# Editing an antibody against a Pedobacter response regulator

The surface this antibody covers, on a response regulator from Pedobacter, runs from a largely hydrophobic helix face, across a proline-containing loop, to a helix rich in acidic side chains. All structures and binding changes described here are computed predictions, not laboratory observations.

The target, possibly one domain of the protein: MRKVLIIEDDIDILNVMTTILKDSYHVLPISSPRQWKNDVEEFQPDIAIIDVHLGDEDGINICRELKSNSKTSHIKLVVTSALVIQPERLKEYCDAYLEKPFEIDNFTEIIEDVQLK

The starting antibody Fv: VH: EVQLQESGPSLVKPSQTLSLTCSVTGDSITRGYSSWIRKFPGNKLEYMGYINRRGGTSYHPSLKSRISITRDTSKNQYYLQLNSVTTEDTATYYCARNLLEYWGQGTSVTVSS VL: DIVLTQSPATLSVTPGDSVSLSCRASQSVQIFLHWYQQKSHESPRLLIKYAYILDSGIPSRFSGSGSGTDFTLSINSVETEDFGMYFCQQAARKPRTFGGGTKLEIK

Backbone model:
Amino acid sequence: MRKVLIIEDDIDILNVMTTILKDSYHVLPISSPRQWKNDVEEFQPDIAIIDVHLGDEDGINICRELKSNSKTSHIKLVVTSALVIQPERLKEYCDAYLEKPFEIDNFTEIIEDVQLK
Amino acid sequence: EVQLQESGPSLVKPSQTLSLTCSVTGDSITRGYSSWIRKFPGNKLEYMGYINRRGGTSYHPSLKSRISITRDTSKNQYYLQLNSVTTEDTATYYCARNLLEYWGQGTSVTVSS
Amino acid sequence: DIVLTQSPATLSVTPGDSVSLSCRASQSVQIFLHWYQQKSHESPRLLIKYAYILDSGIPSRFSGSGSGTDFTLSINSVETEDFGMYFCQQAARKPRTFGGGTKLEIK
Repeated sequence: MRKVLIIEDDIDILNVMTTILKDSYHVLPISSPRQWKNDVEEFQPDIAIIDVHLGDEDGINICRELKSNSKTSHIKLVVTSALVIQPERLKEYCDAYLEKPFEIDNFTEIIEDVQLK
Repeated sequence: EVQLQESGPSLVKPSQTLSLTCSVTGDSITRGYSSWIRKFPGNKLEYMGYINRRGGTSYHPSLKSRISITRDTSKNQYYLQLNSVTTEDTATYYCARNLLEYWGQGTSVTVSS
Repeated sequence: DIVLTQSPATLSVTPGDSVSLSCRASQSVQIFLHWYQQKSHESPRLLIKYAYILDSGIPSRFSGSGSGTDFTLSINSVETEDFGMYFCQQAARKPRTFGGGTKLEIK
């Protein structure tokens, strides 16, 4: 099974995402990005789902760091937000974009599609 | 802001095809799921089916032989076609999107001779 | 098909009362159950997604709970604008299905 890291500080949304994916993927859900570099290094995700707004941390910055590091630039990045954000503004930093609230099959379809890029 | 508007006939004769249009503004229909739901007399709701981001469809099994959901991405519209209608297809038809957080106003369709 | 059974069919209350509406699934839907409100002559409105998450703009007097087969929508201190139909909907299995609804009406 491919490995999916989820960084989402809303525990309810994190639980929803984990529940959707756990039957098809090895999922590491984290609600605090404080140790995200260690989490990535230890878990070795294939896909990371990263909320734009993570309290004190900016999810876009995490995406930039992952894309700029040759050891992690292969990780497929899905950015999530409750705000309507134009995806073309984010494509420098991510491989796909997921608006909240999301339909369950749309979520799984986005995760499937990002793996084919 | 996302808005949905149904259009089509309010009266259809038995054995004919019901054709409805959903016009969408404020978002591209290629970004999410586009659904049709109907409400029968007596307040029973039925999820008829959807067309997904990729253009793939999924239909309620009871409608599978008669239903078609299609779209025109250049017009940002999607469509319901229901063949061989009977009086049991009399309902209010709604288009709705994604997690059904966006709904059209609904269009009442009567199937009668 | 997963059958959703809502109870009671009708609930008559006075504004200010607190109420609970039940939705039971014929097999587990995990947390993939949503609640909608439909007032007379209006389209349905999403209230609660994934069993317990309030949709944006929905008053905090609404709440949802449950998982698996037993789900509850609660309204703390009903307001006059809350009267209408309430539907649950499951998205765990195809076809997606709705409950038969609960009518919340003024006593």

Antibody residues carry the prefix HC (heavy chain) or LC (light chain) and are numbered sequentially along each chain. Residues without a prefix belong to the target. At the outset, the light chain lies mainly over V16, I20 and I104, while the heavy chain reaches from P101 to E109 and D113. Each variant is built from, and compared with, the best design so far, called the parent sequence.

## 1. HC E101→R

Carrying HC E101→R, the binder is predicted to attach to the target much more firmly. Both side chains at this CDR-H3 position rest against P101. Elsewhere, HC R31 picks up Y97 and E99, HC D27 meets V84, and LC Y52 loses its hydrogen bond to N15.

The arginine forms no salt bridge, so the likely benefit is general electrostatics: a positive charge replaces a negative one near a loop bearing E99 and E103. This variant becomes the parent sequence.

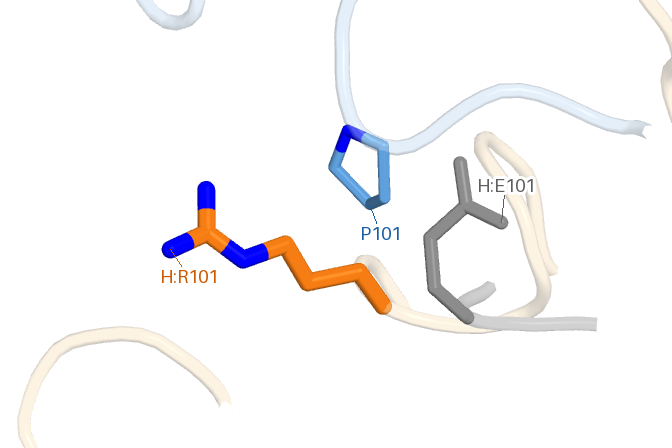
HC E101→R beside P101, with the old side chain in gray, the new one in orange and the target's residues in blue. Throughout, dashed lines are the polar contacts of just the one model drawn; the discussion ignores those that don't recur across predictions.

## 2. HC Y33→L + HC N98→I

Introduced into the parent sequence, HC Y33→L + HC N98→I produces a predicted loss in binding. In CDR-H1, the tyrosine spans E103, D105, N106 and E109, hydrogen bonding to the last, while leucine reaches only E103. In CDR-H3, isoleucine keeps the asparagine's contact with P101 but cannot donate its hydrogen bond to E99. Either loss could matter, and neither edit is kept.

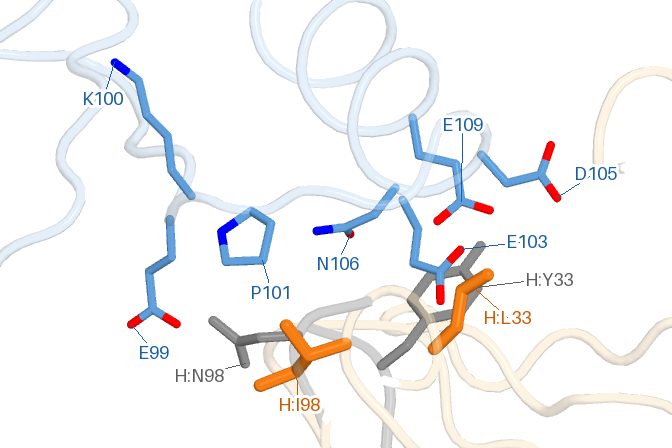
HC Y33→L + HC N98→I, shown with E99, P101, E103 and E109.

## 3. HC R53→E

With HC R53→E in place, predicted binding falls sharply. This CDR-H2 position still touches I110 and hydrogen bonds to N106, but its salt bridge with D113 is gone. Facing an acidic helix, the reversed charge probably turns attraction into repulsion. The arginine stays.

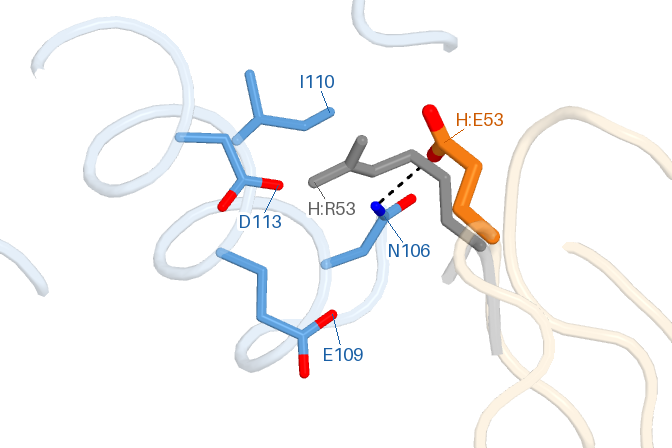
HC R53→E with N106, E109, I110 and D113.

## 4. HC L99→Y + LC F32→Y

HC L99→Y + LC F32→Y yields a binder expected to grip the target far less firmly than the parent sequence does. HC L99, in CDR-H3, normally lies against P101 and E103, and LC F32, in CDR-L1, against I20 and I104.

The variant has no reliable modelled placement, so its contacts cannot be read. Extra bulk or a hydroxyl could upset either snug site. Both edits are dropped.

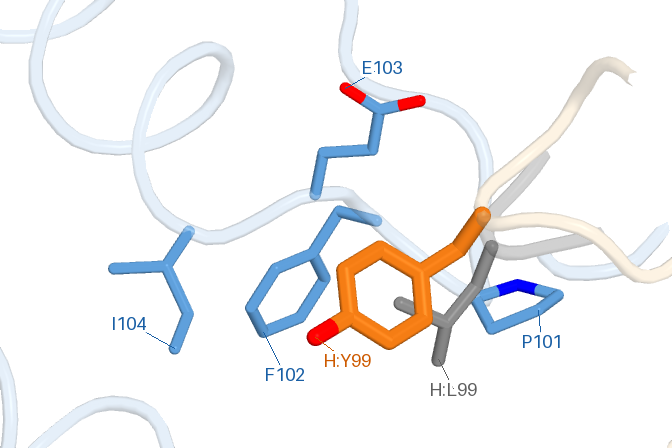
HC L99→Y with P101, F102, E103 and I104.

## 5. HC Y33→L

HC Y33→L on its own is a probable wash for binding. Leucine touches E103 and N106 and gives up the hydrogen bond to E109. Meanwhile, HC N52 bonds to E109 and HC Y50 to D105, which may compensate.

This suggests that the loss in variant 2 comes from HC N98→I, alone or through the pairing. The parent sequence is unchanged.

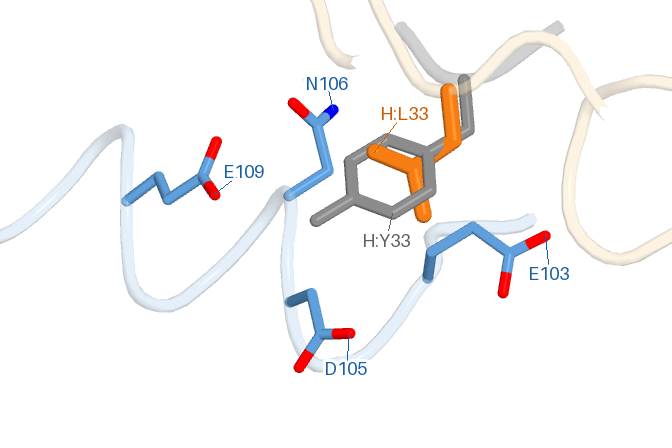
HC Y33→L among E103, D105, N106 and E109.

## 6. HC R31→S

If HC R31→S were made, binding would probably be about the same. The CDR-H1 arginine touches Y97, hydrogen bonds to the I85 backbone and forms a salt bridge with E99. Serine instead hydrogen bonds to E99, while its backbone bonds to N106. A small polar residue appears to be enough here, though the edit is not adopted at this step.

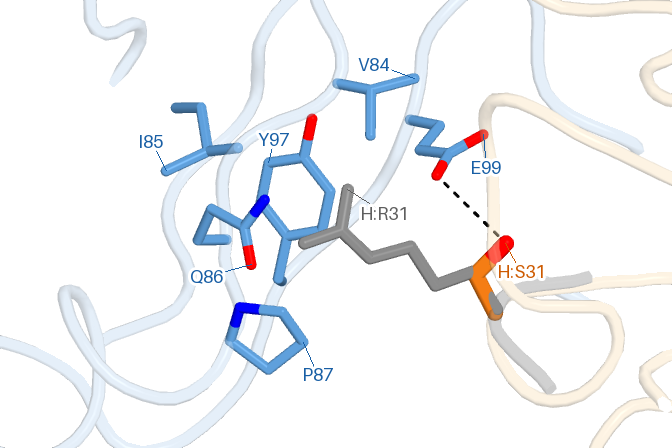
HC R31→S with I85, Y97 and E99.

## 7. HC R31→S + HC Y33→L + LC Y50→F

Carrying HC R31→S + HC Y33→L + LC Y50→F, the binder is expected to attach more firmly. The serine again bonds to E99, and the leucine touches E103 and N106. In CDR-L2, phenylalanine stays against V16 and F102 but loses the tyrosine's contact with I104 and its hydrogen bond to the F102 backbone. HC R53 gains a salt bridge with E109.

A fully nonpolar ring may suit this hydrophobic patch. However, LC Y50→F is not tested alone, and individually neutral edits can cooperate, so the gain belongs to the set. All three enter the parent sequence.

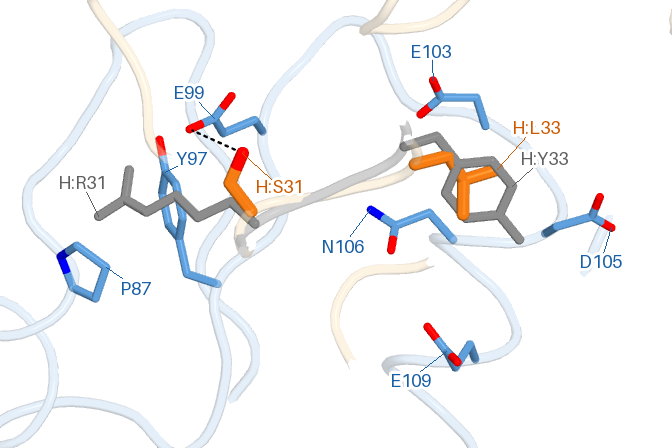
HC R31→S + HC Y33→L, shown with Y97, E99, E103, N106 and E109.

## 8. HC L33→S

Introduced into the parent sequence, HC L33→S produces no net change in predicted binding. Leucine's packing against E103 and N106 gives way to a hydrogen bond with E103, apparently an even trade on this polar surface. HC R53 loses its salt bridge with E109 as HC R54 gains one with E112. Leucine is retained.

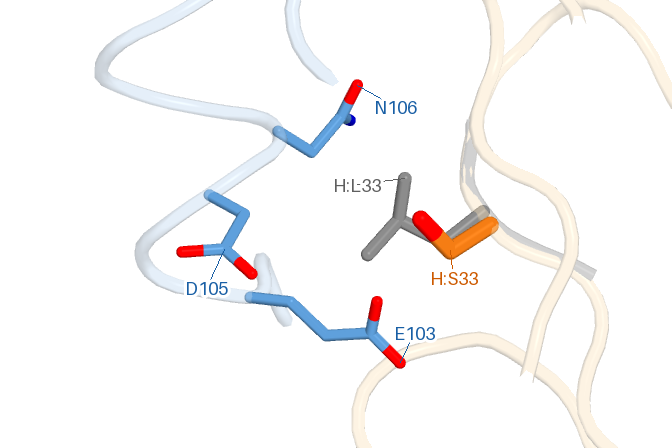
HC L33→S next to E103, D105 and N106.

## 9. HC R53→K

With HC R53→K in place, modelled binding falls. Lysine preserves the I110 contact and the salt bridge with D113 but no longer reaches E109.

Variant 8 loses the E109 salt bridge without a net cost, so that alone may not explain the drop. Arginine's longer reach and broad charged end probably fit this helix better, and it stays.

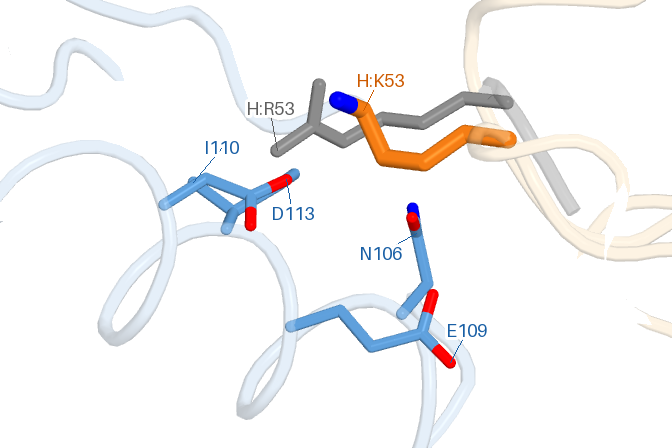
HC R53→K with E109, I110 and D113.

## 10. LC Y52→I + LC R96→K

LC Y52→I + LC R96→K yields a binder predicted to grip the target more firmly than the parent sequence does. In CDR-L2, the tyrosine lies against D12 and hydrogen bonds to N15, whereas isoleucine only grazes D12. In CDR-L3, lysine keeps the arginine's salt bridge with D105.

These contacts do not explain the gain, and neither edit is tested separately. Both are carried forward.

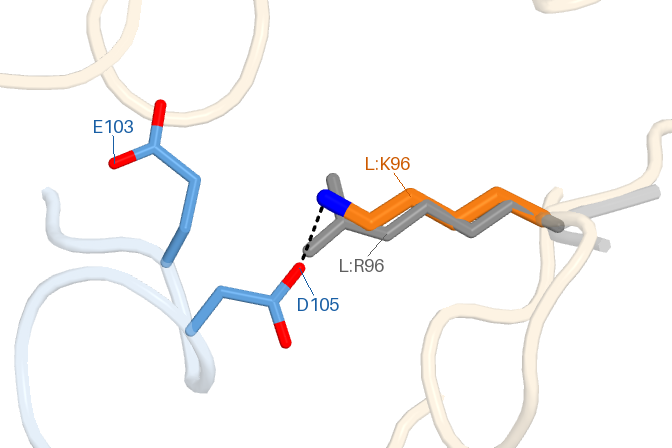
LC R96→K near E103 and D105.

## 11. HC D27→A

For HC D27→A, the forecast is little change in binding. The CDR-H1 aspartate touches V84 but sits close to the like-charged E99, while alanine makes only slight contact with either. Relief from repulsion may offset the lost packing, or both may be minor. The aspartate remains.

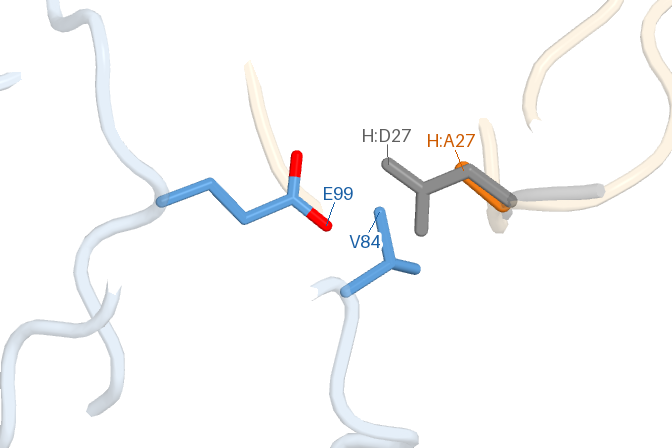
HC D27→A with V84 and E99.

## 12. HC N98→K + HC L99→Q + LC F32→I

If HC N98→K + HC L99→Q + LC F32→I were made, binding would probably be severely compromised. Lysine forms a salt bridge with E99, but the backbone hydrogen bond from its position to E103 disappears. Glutamine keeps P101 yet loses leucine's packing against F102 and E103. Isoleucine holds I104 but misses I20.

No single edit can be blamed, although a new salt bridge seems a poor exchange for so much close packing. The set is discarded.

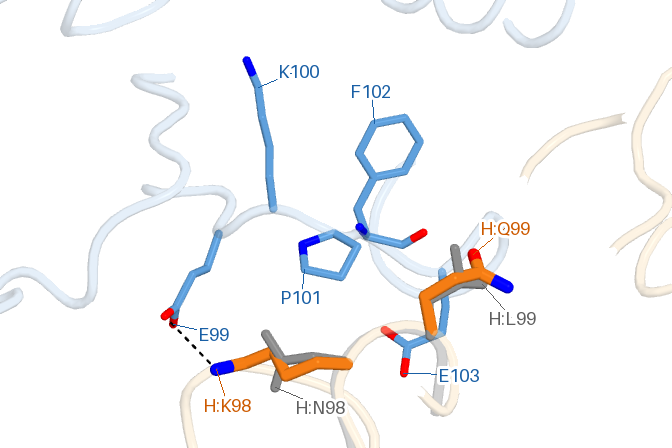
HC N98→K + HC L99→Q along the stretch from E99 to E103.

## 13. HC L33→F

Carrying HC L33→F, the binder is predicted to attach less firmly. The ring adds D105 to leucine's contacts, but its neighbors suffer: LC K96 loses its salt bridge with D105, HC Y50 its packing there, and HC N98 its backbone bond to E103.

Phenylalanine may crowd these partners. Since tyrosine matches leucine in variant 5, the cost could depend on the surrounding edits or on the ring lacking a hydroxyl. Leucine stays.

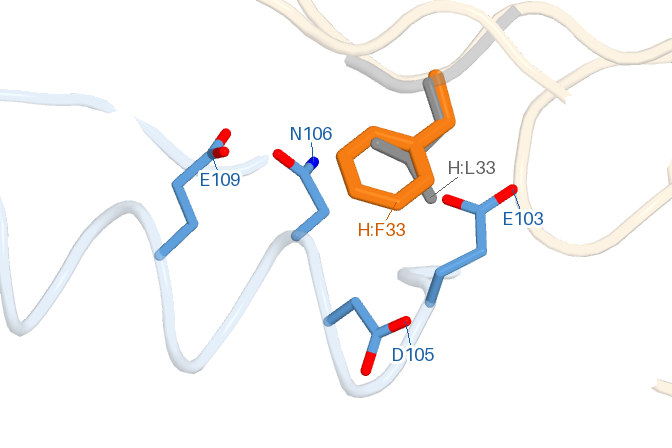
HC L33→F against E103, D105 and N106.

## 14. LC F50→R

Introduced into the parent sequence, LC F50→R produces a large predicted loss in binding. The antibody settles into a different pose, with this position leaving V16 and F102 to touch I110 and form a salt bridge with D113. The hydrophobic patch probably cannot accommodate a charge, even on a target with so many acidic residues. The edit is rejected.

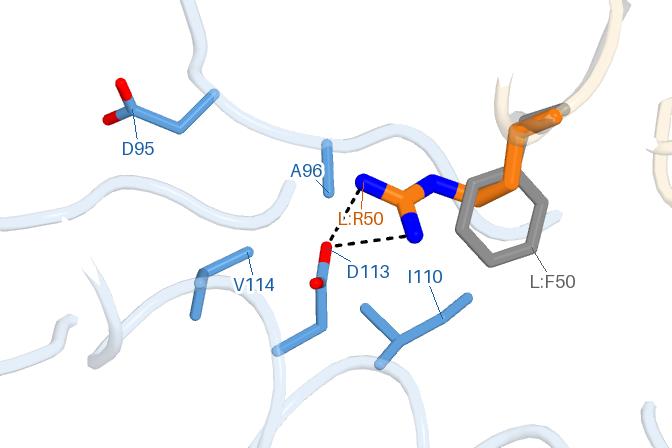
LC F50→R near I110 and D113, with the old binder laid onto the new pose.

## 15. HC L99→T

With HC L99→T in place, binding is expected to fall. Threonine retains the P101 contact and the backbone bond to E103, and adds a hydrogen bond to the F102 backbone. It no longer packs against F102 or E103, however, and leucine's nonpolar surface seems worth more than the new bond. The parent sequence keeps leucine.

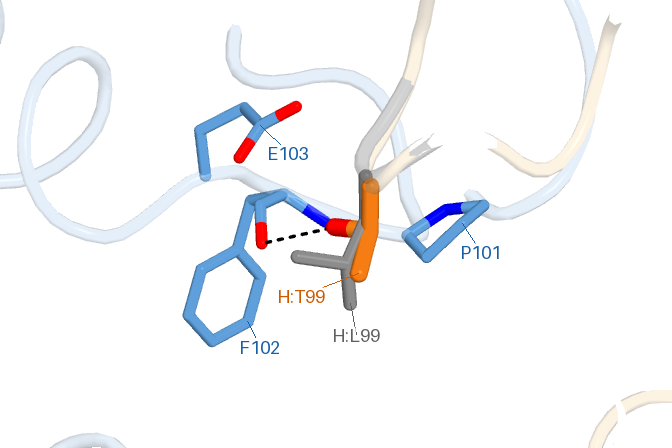
HC L99→T with P101, F102 and E103.

## 16. HC D27→W + HC L33→Y

HC D27→W + HC L33→Y yields a binder expected to grip the target much less firmly. Tryptophan leaves V84 to pack against and hydrogen bond to E99, while HC S31 loses its own bond there. Tyrosine regains its hydrogen bond to E109 but leaves E103.

New salt bridges join HC R97 to E99 and LC K96 to E103. Yet, as in variant 13, HC N98 loses its backbone bond and HC Y50 its D105 packing. The two large rings may push CDR-H1 out of its fit, though their effects cannot be separated. Neither is kept.

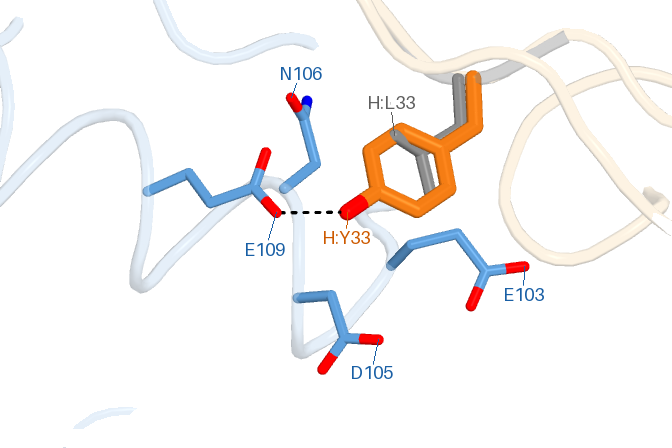
HC L33→Y with E103, D105, N106 and E109.

## 17. HC N98→I + LC Q30→E

For HC N98→I + LC Q30→E, the forecast is a large impairment of binding. Isoleucine keeps P101 but loses both the hydrogen bond to E99 and the backbone bond to E103, and HC L99 slips off F102. In CDR-L1, a glutamine that just brushes T19 becomes a glutamate near the like-charged D23. Lost hydrogen bonds and added repulsion may both contribute, and the pair is dropped.

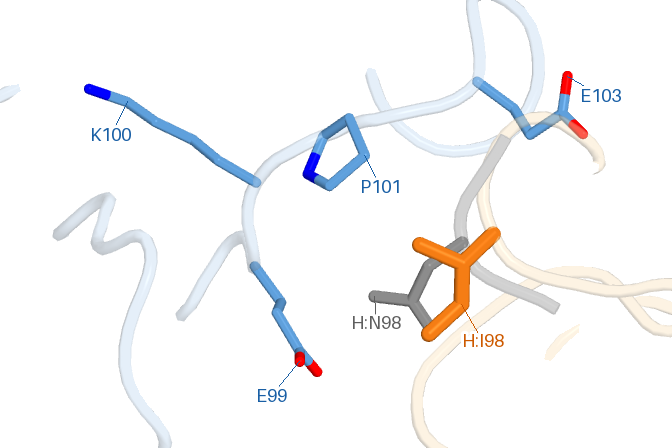
HC N98→I with E99, K100, P101 and E103.

## The resulting design

The best design is variant 10: VH: EVQLQESGPSLVKPSQTLSLTCSVTGDSITSGLSSWIRKFPGNKLEYMGYINRRGGTSYHPSLKSRISITRDTSKNQYYLQLNSVTTEDTATYYCARNLLRYWGQGTSVTVSS VL: DIVLTQSPATLSVTPGDSVSLSCRASQSVQIFLHWYQQKSHESPRLLIKFAIILDSGIPSRFSGSGSGTDFTLSINSVETEDFGMYFCQQAARKPKTFGGGTKLEIK

It carries HC R31→S + HC Y33→L + HC E101→R + LC Y50→F + LC Y52→I + LC R96→K. Its interface is modelled with confidence, and its predicted binding is far stronger than that of the starting antibody.

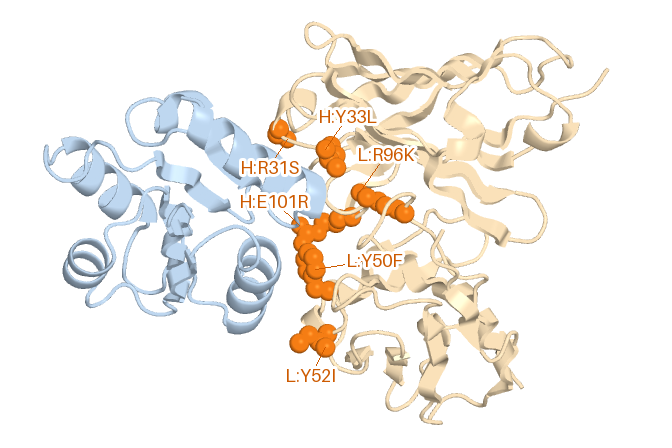
The whole final complex, with the target in pale blue, the binder in pale orange and the side chains that differ from the start as orange spheres.

## What this target wants from a binder

The predictions favor positive charge facing the acidic regions: arginine at HC 101 by the P101 loop, and arginine, even over lysine, at HC 53 beside D113. HC R54 and LC K96 also pair with D113 and D105, respectively.

In the center, they favor HC N98 hydrogen bonding to E99 and E103, with HC L99 nestled against P101 and F102. Every variant altering either fares worse, although only HC L99→T is tested alone. The hydrophobic face is best covered by nonpolar rings, with LC F50 on V16 and F102, and LC F32 on I20 and I104.

CDR-H1 is more forgiving, accepting alanine at HC 27 and serine at HC 31 or HC 33. The predictions argue against adding bulky rings to that loop in the final design, placing acids at HC 53 or HC 101, putting a charge at LC 50, or trading central packing for a new polar contact.